Substitutions in a minibinder against a UPF0033 domain

The target is a UPF0033 domain-containing protein from Gammaproteobacteria.

Target sequence: MTDTLHELDVRRLLCPMPVIKTQNKVRTLATGDTLKVVCTDPGALSDIPAWCRINGHEVLEMAEQGNEVFVVLRVGQDNGALF

Starting binder sequence: EPEARMLARQHAEIFPFLLQIIAFLREARRALAAAGGREPGLIANVREDHRFLEKFARYARRFYERFMRVGPGSPDVPEIRRRYHAVMRLVRQD

Co-folded model of the target and the binder:
Amino acid sequence: MTDTLHELDVRRLLCPMPVIKTQNKVRTLATGDTLKVVCTDPGALSDIPAWCRINGHEVLEMAEQGNEVFVVLRVGQDNGALF
Amino acid sequence: EPEARMLARQHAEIFPFLLQIIAFLREARRALAAAGGREPGLIANVREDHRFLEKFARYARRFYERFMRVGPGSPDVPEIRRRYHAVMRLVRQD
């Protein structure tokens, strides 16, 4: 049985803060964990997937819902920092 | 001044992120060179990493300009100006 999905609310934050907060949150998670990042800045749909590729995380879903956007990612095995 | 301090903190948070992107881009370039410079997937990765760097350099510039508008009398101005220009020199080298 899957556990609860993790969620990070970064609404009201402008780029690049959503992706920076996502990085900080993911450091507290384990490989295979799922994180839904909820944003209002549409630039997050570009920034977070690019960050995921660099860090080896998988984007599972991206969408817009009203005035909000979200990205769902799975934490990769190598949670290596960009330093 | 609370707004100026908040902007200074946000600006400080983006610098390590920029340095991480620069280091990752340099590693991607080394990997492409080691593979002979002709691997299409590695070429694409280097291009995407460079676009990501340019995008975040623009964010850093926007934070810097906003900080200078909001808090030109802040005691943090000399240090933020120095750090910004040092990091942007590194961005230009890549």

All structures and effects here are computer predictions, with nothing measured in a lab.

Step 1. Problem: The starting binder is the incumbent, the design to beat. What does F24V/K55Y, spanning helices 1 and 2, do to it? Solution: The pair is predicted to be deleterious. Binder F24 rests against target I54 and L82, and binder K55 forms a salt bridge with target D47. Shrinking the first and removing the second's charge could weaken both contacts, but the variant cannot be placed reliably on the target.

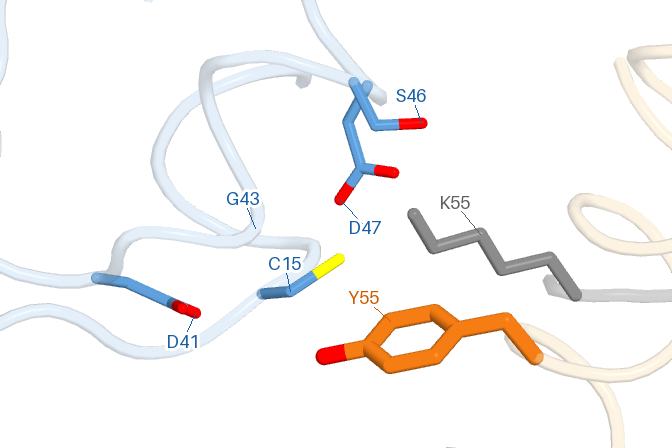
K55Y near target S46 and D47, with the old side chain gray, the new one orange and target residues blue. The close-ups each come from a single predicted structure, whose polar contacts are dashed; only those that persist from model to model count as bonds in the text.

Step 2. Problem: How does A23R, in helix 1, fare? Solution: It is predicted to be neutral, so the incumbent stays. The alanine only grazes target L82, and arginine finds no lasting partner, suggesting that little is at stake here.

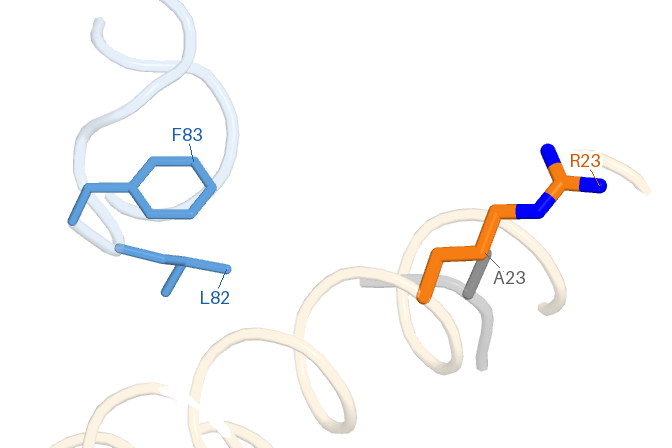
A23R beside target L82 and F83.

Step 3. Problem: What happens with K55Y alone? Solution: The result is a poorer predicted binder, again with an uncertain placement. Tyrosine cannot supply the positive charge that pairs with target D47, which probably explains the loss. K55Y is thus enough to do harm, while the effect of F24V remains unknown.

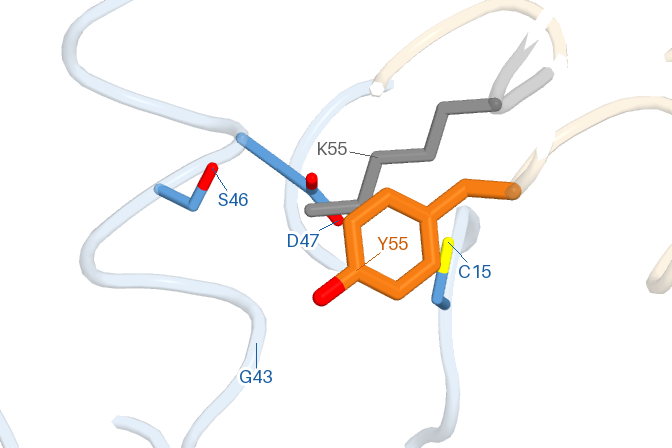
K55Y with target C15, G43, S46 and D47.

Step 4. Problem: What is the effect of F17M/Q20I, both in helix 1? Solution: It is a predicted loss. The ring of binder F17 lies against target V19, I20, Q23 and W51, while binder Q20 brushes target Q23, R27, L82 and F83. The pair removes an aromatic surface and a polar amide. With no dependable model of the new complex, neither can be singled out.

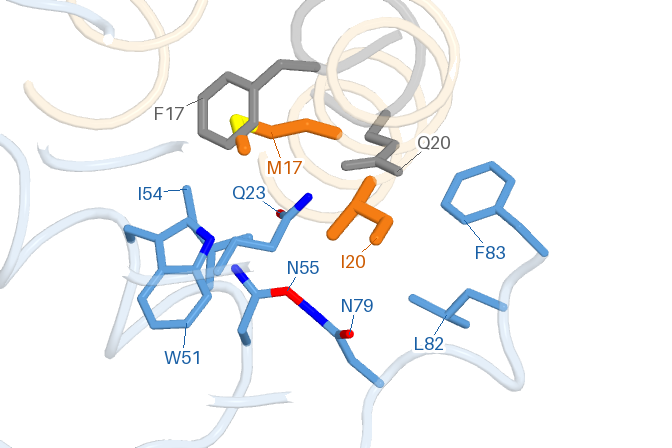
F17M/Q20I among target Q23, W51, L82 and F83.

Step 5. Problem: How does Y59W, in helix 2, compare with the incumbent? Solution: It is predicted to be deleterious. The tyrosine sits against target loop residues C15 and P16. Tryptophan is bulkier and lacks the hydroxyl, so it may fit this loop less well, although its contacts cannot be modelled with confidence.

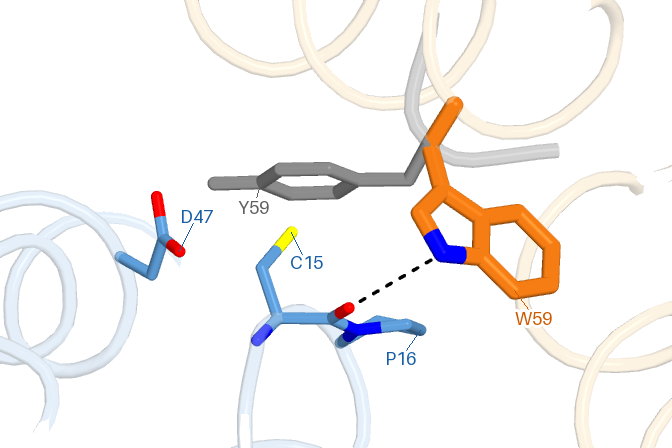
Y59W near target C15, P16 and D47.

Step 6. Problem: What follows from N45E, in helix 2? Solution: Predicted binding is about unchanged. Glutamate could in principle pair with target R53, but like the asparagine it only skims that residue. A salt bridge appears elsewhere, between binder E13 and target K21, without a net benefit.

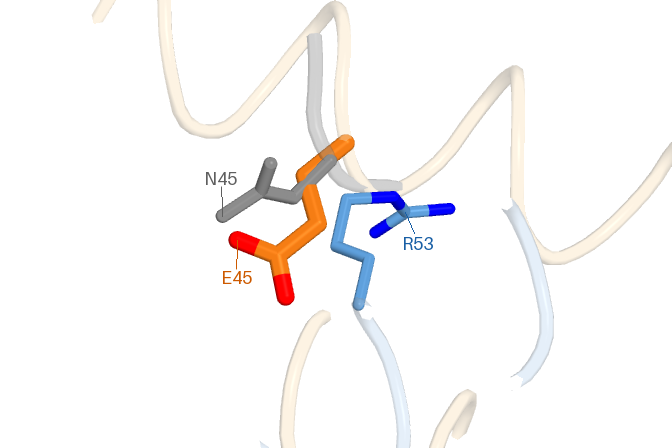
N45E beside target R53.

Step 7. Problem: What does enlarging a helix 1 side chain with I14F do? Solution: The substitution is predicted to be neutral. Isoleucine leans on target I20, whereas phenylalanine meets target P16. One hydrophobic contact seems to be traded for another of similar worth.

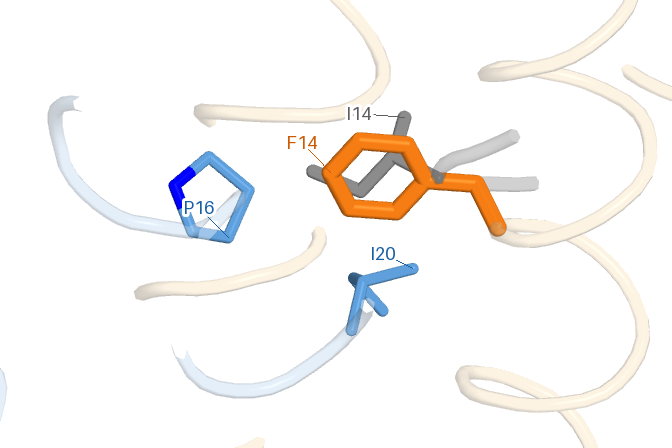
I14F with target P16 and I20.

Step 8. Problem: What does shrinking the same side chain with I14V do? Solution: It brings neither a predicted gain nor a loss. Valine makes only glancing contact with target P16 and I20, while binder F24 picks up target F83. Position 14 appears to tolerate hydrophobic side chains of different sizes.

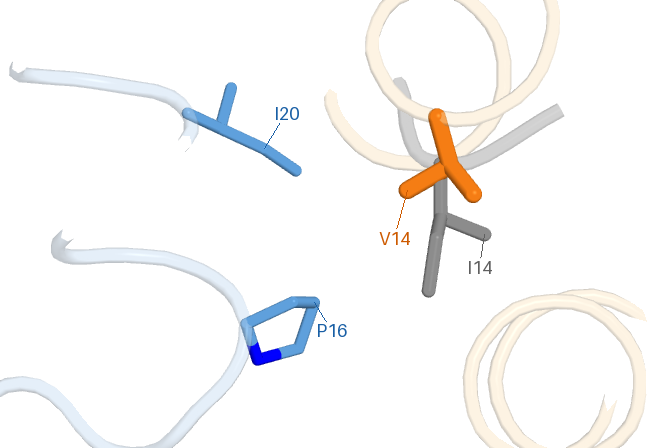
I14V with target P16 and I20.

Step 9. Problem: How does F17N, in helix 1, fare? Solution: It is predicted to be neutral. The small, polar asparagine gives up the ring's packing and scarcely reaches target I20, Q23 and W51. New contacts may compensate: binder N45 hydrogen-bonds to the backbone of target R53, and binder K55 settles against target D47. Losing the ring is therefore not a sufficient explanation for step 4.

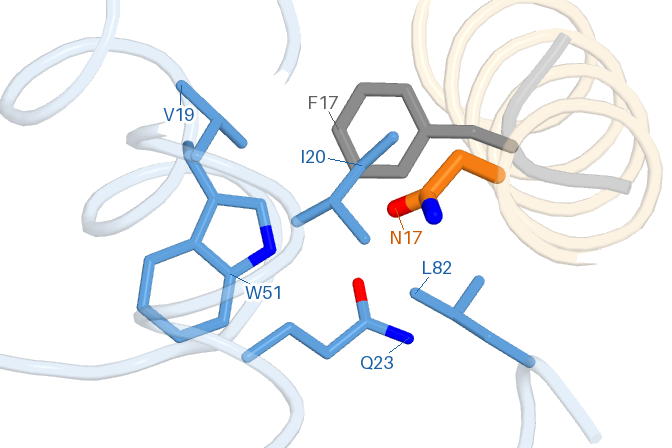
F17N among target V19, I20, Q23 and W51.

Step 10. Problem: What comes of Q10S/L19M, both in helix 1? Solution: The variant is a comparable predicted binder. Serine loses the contact that binder Q10 makes with target M17, and binder position 19 has no stable partner before or after. Meanwhile binder E13 pairs with target K21 and binder Q20 hydrogen-bonds to target Q23, possibly offsetting the loss.

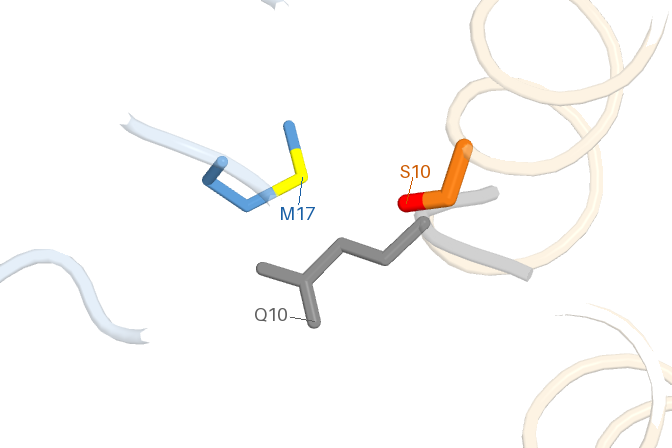
Q10S beside target M17.

Step 11. Problem: What is the effect of E48Q, which removes a charge from helix 2? Solution: The predicted effect is neutral. A salt bridge to target R53 becomes a hydrogen bond plus packing against the same arginine, and binder E13 again pairs with target K21. The negative charge at binder position 48 seems dispensable.

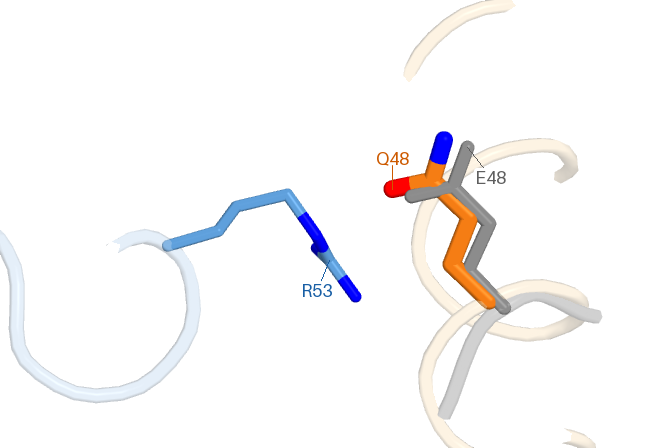
E48Q beside target R53.

Step 12. Problem: How does I21V/F56K, spanning helices 1 and 2, compare? Solution: It is a poorer predicted binder, with no trustworthy bound arrangement. Binder I21 has no persistent target contact, but binder F56 covers target P16, V19 and D47. Placing a charge against the nonpolar proline and valine is a likely cause, even with an aspartate nearby, although I21V may contribute.

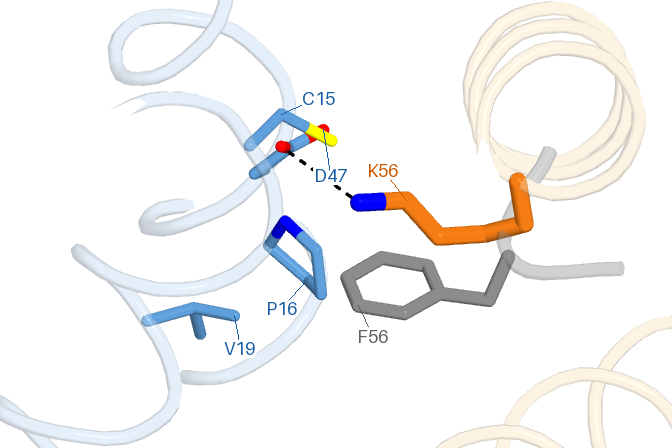
F56K near target C15, P16, V19 and D47.

Step 13. Problem: What happens with D49I, in helix 2? Solution: It gives a large predicted gain, and this variant becomes the incumbent. Aspartate forms a salt bridge with target R53, whereas isoleucine packs against the neighbouring I54. Covering that hydrophobic side chain is plausibly worth more than an ion pair that competes with water. Contacts also shift elsewhere: binder E13 and I14 meet target M17, binder E13 pairs with target K21, and binder F52 leaves target D47.

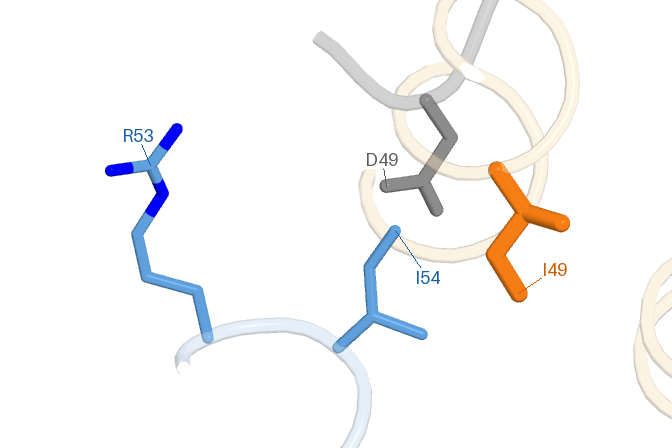
D49I with target R53 and I54.

Step 14. Problem: With D49I in place, what does F52L/R62M do in helix 2? Solution: The pair is predicted to be strongly deleterious. Binder F52 spans target A50, W51, I54 and F83, but leucine keeps only I54 and F83. Binder position 62 has no steady partner in either form, and binder F63 loses target C15. The missing ring is the likelier cause, though the substitutions are not tested separately.

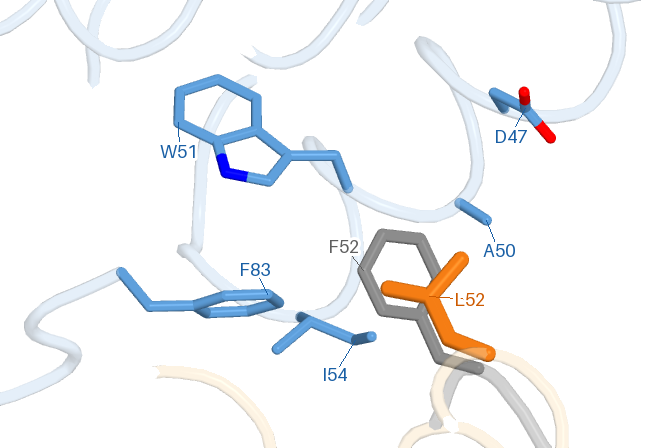
F52L among target A50, W51, I54 and F83.

Step 15. Problem: What is the effect of R62K, in helix 2? Solution: It is predicted to be neutral. Neither side chain holds on to the target. This fits the reading of step 14, but lysine keeps the positive charge, so it does not show that methionine is harmless.

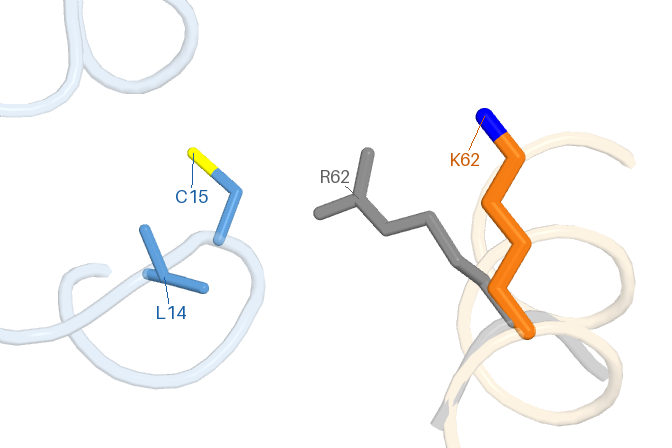
R62K near target L14 and C15.

Step 16. Problem: How does E13Y, in helix 1, fare? Solution: A large predicted loss follows. Tyrosine keeps the contact with target M17 and adds target I20, but gives up the salt bridge to target K21. Binder Q20 also loses its hydrogen bond to target R27. The added packing apparently cannot replace these polar interactions.

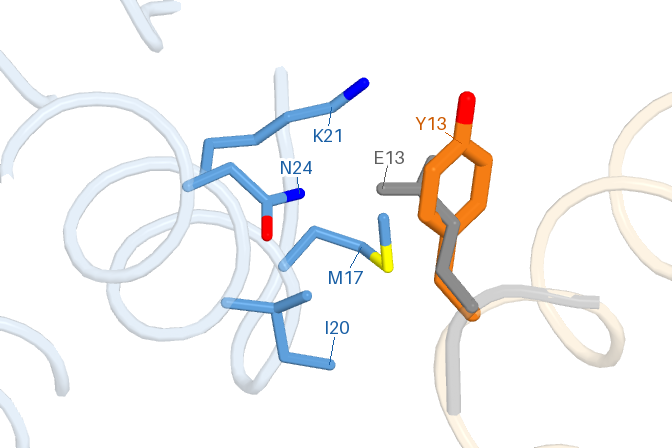
E13Y with target M17, I20, K21 and N24.

Step 17. Problem: What comes of F24Q/N45R, spanning helices 1 and 2? Solution: The pair is predicted to be beneficial and joins D49I in the incumbent. Binder position 24 trades packing against target I54, A81 and F83 for a hydrogen bond to target N55. Binder N45 has no regular contact, whereas the longer arginine hydrogen-bonds to the backbone of target I54 and lies against target F83. Long polar side chains seem to suit this end of the target helix, though either substitution or both could be responsible.

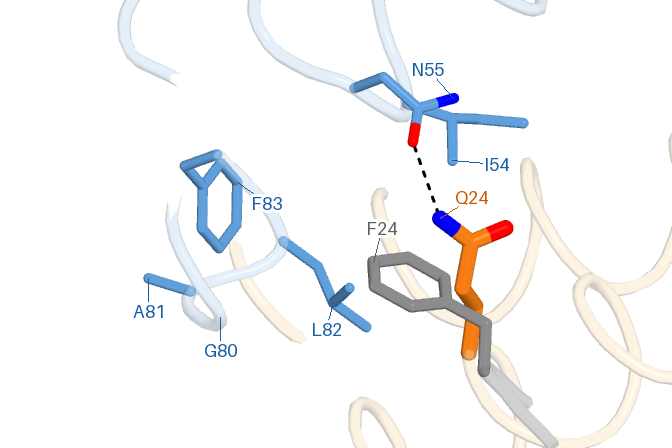
F24Q near target I54, N55, A81 and F83.

Step 18. Problem: What does the charge reversal E48R do in helix 2? Solution: It is predicted to be neutral, and the incumbent stays. Arginine replaces the salt bridge with a like charge close to target R53, yet preserves the packing against target R53 and I54. Together with E48Q, this suggests that contact from a long side chain matters more here than its charge.

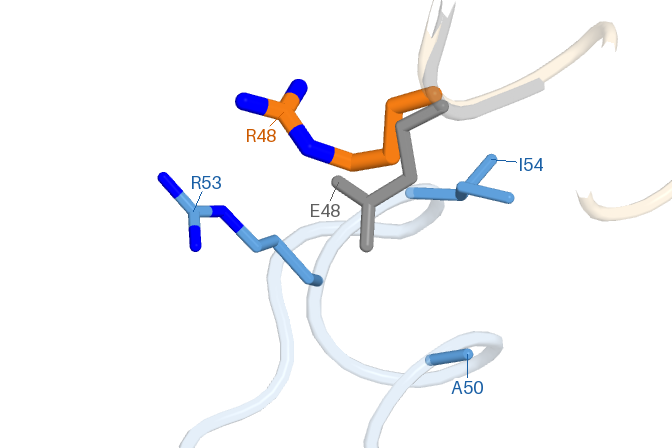
E48R with target A50, R53 and I54.

The best design overall carries F24Q/N45R/D49I. It has a confidently modelled interface and is a far better predicted binder than the start.

Final sequence: EPEARMLARQHAEIFPFLLQIIAQLREARRALAAAGGREPGLIARVREIHRFLEKFARYARRFYERFMRVGPGSPDVPEIRRRYHAVMRLVRQD

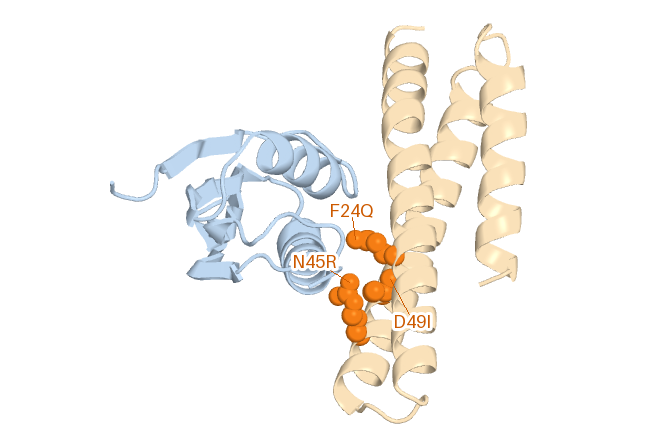
The final complex, with the target pale blue, the binder pale orange and the F24Q/N45R/D49I side chains as orange spheres.

The predictions favor a hydrophobic centre bordered by polar contacts. Binder I49 and F52 cover target I54, with the F52 ring extending to target A50 and W51. Binder aromatics F56, Y59 and F63 gather around target P16, while binder I14 and F17 meet target M17 and I20 respectively. At the border, the predictions favor glutamate at binder position 13 for target K21 and lysine at 55 for target D47. They also favor binder Q24 and R45 together, hydrogen-bonding to target N55 and the I54 backbone, while binder Q20 bonds to target Q23 and R27.

Binder positions 14, 17, 23, 48 and 62 tolerate the single substitutions tried. The predictions argue against aspartate at 49, tyrosine at 13 or 55, and tryptophan at 59. Less certainly, because the evidence comes from paired substitutions, they also argue against isoleucine at 20, a smaller side chain at 52 and a positive charge at 56.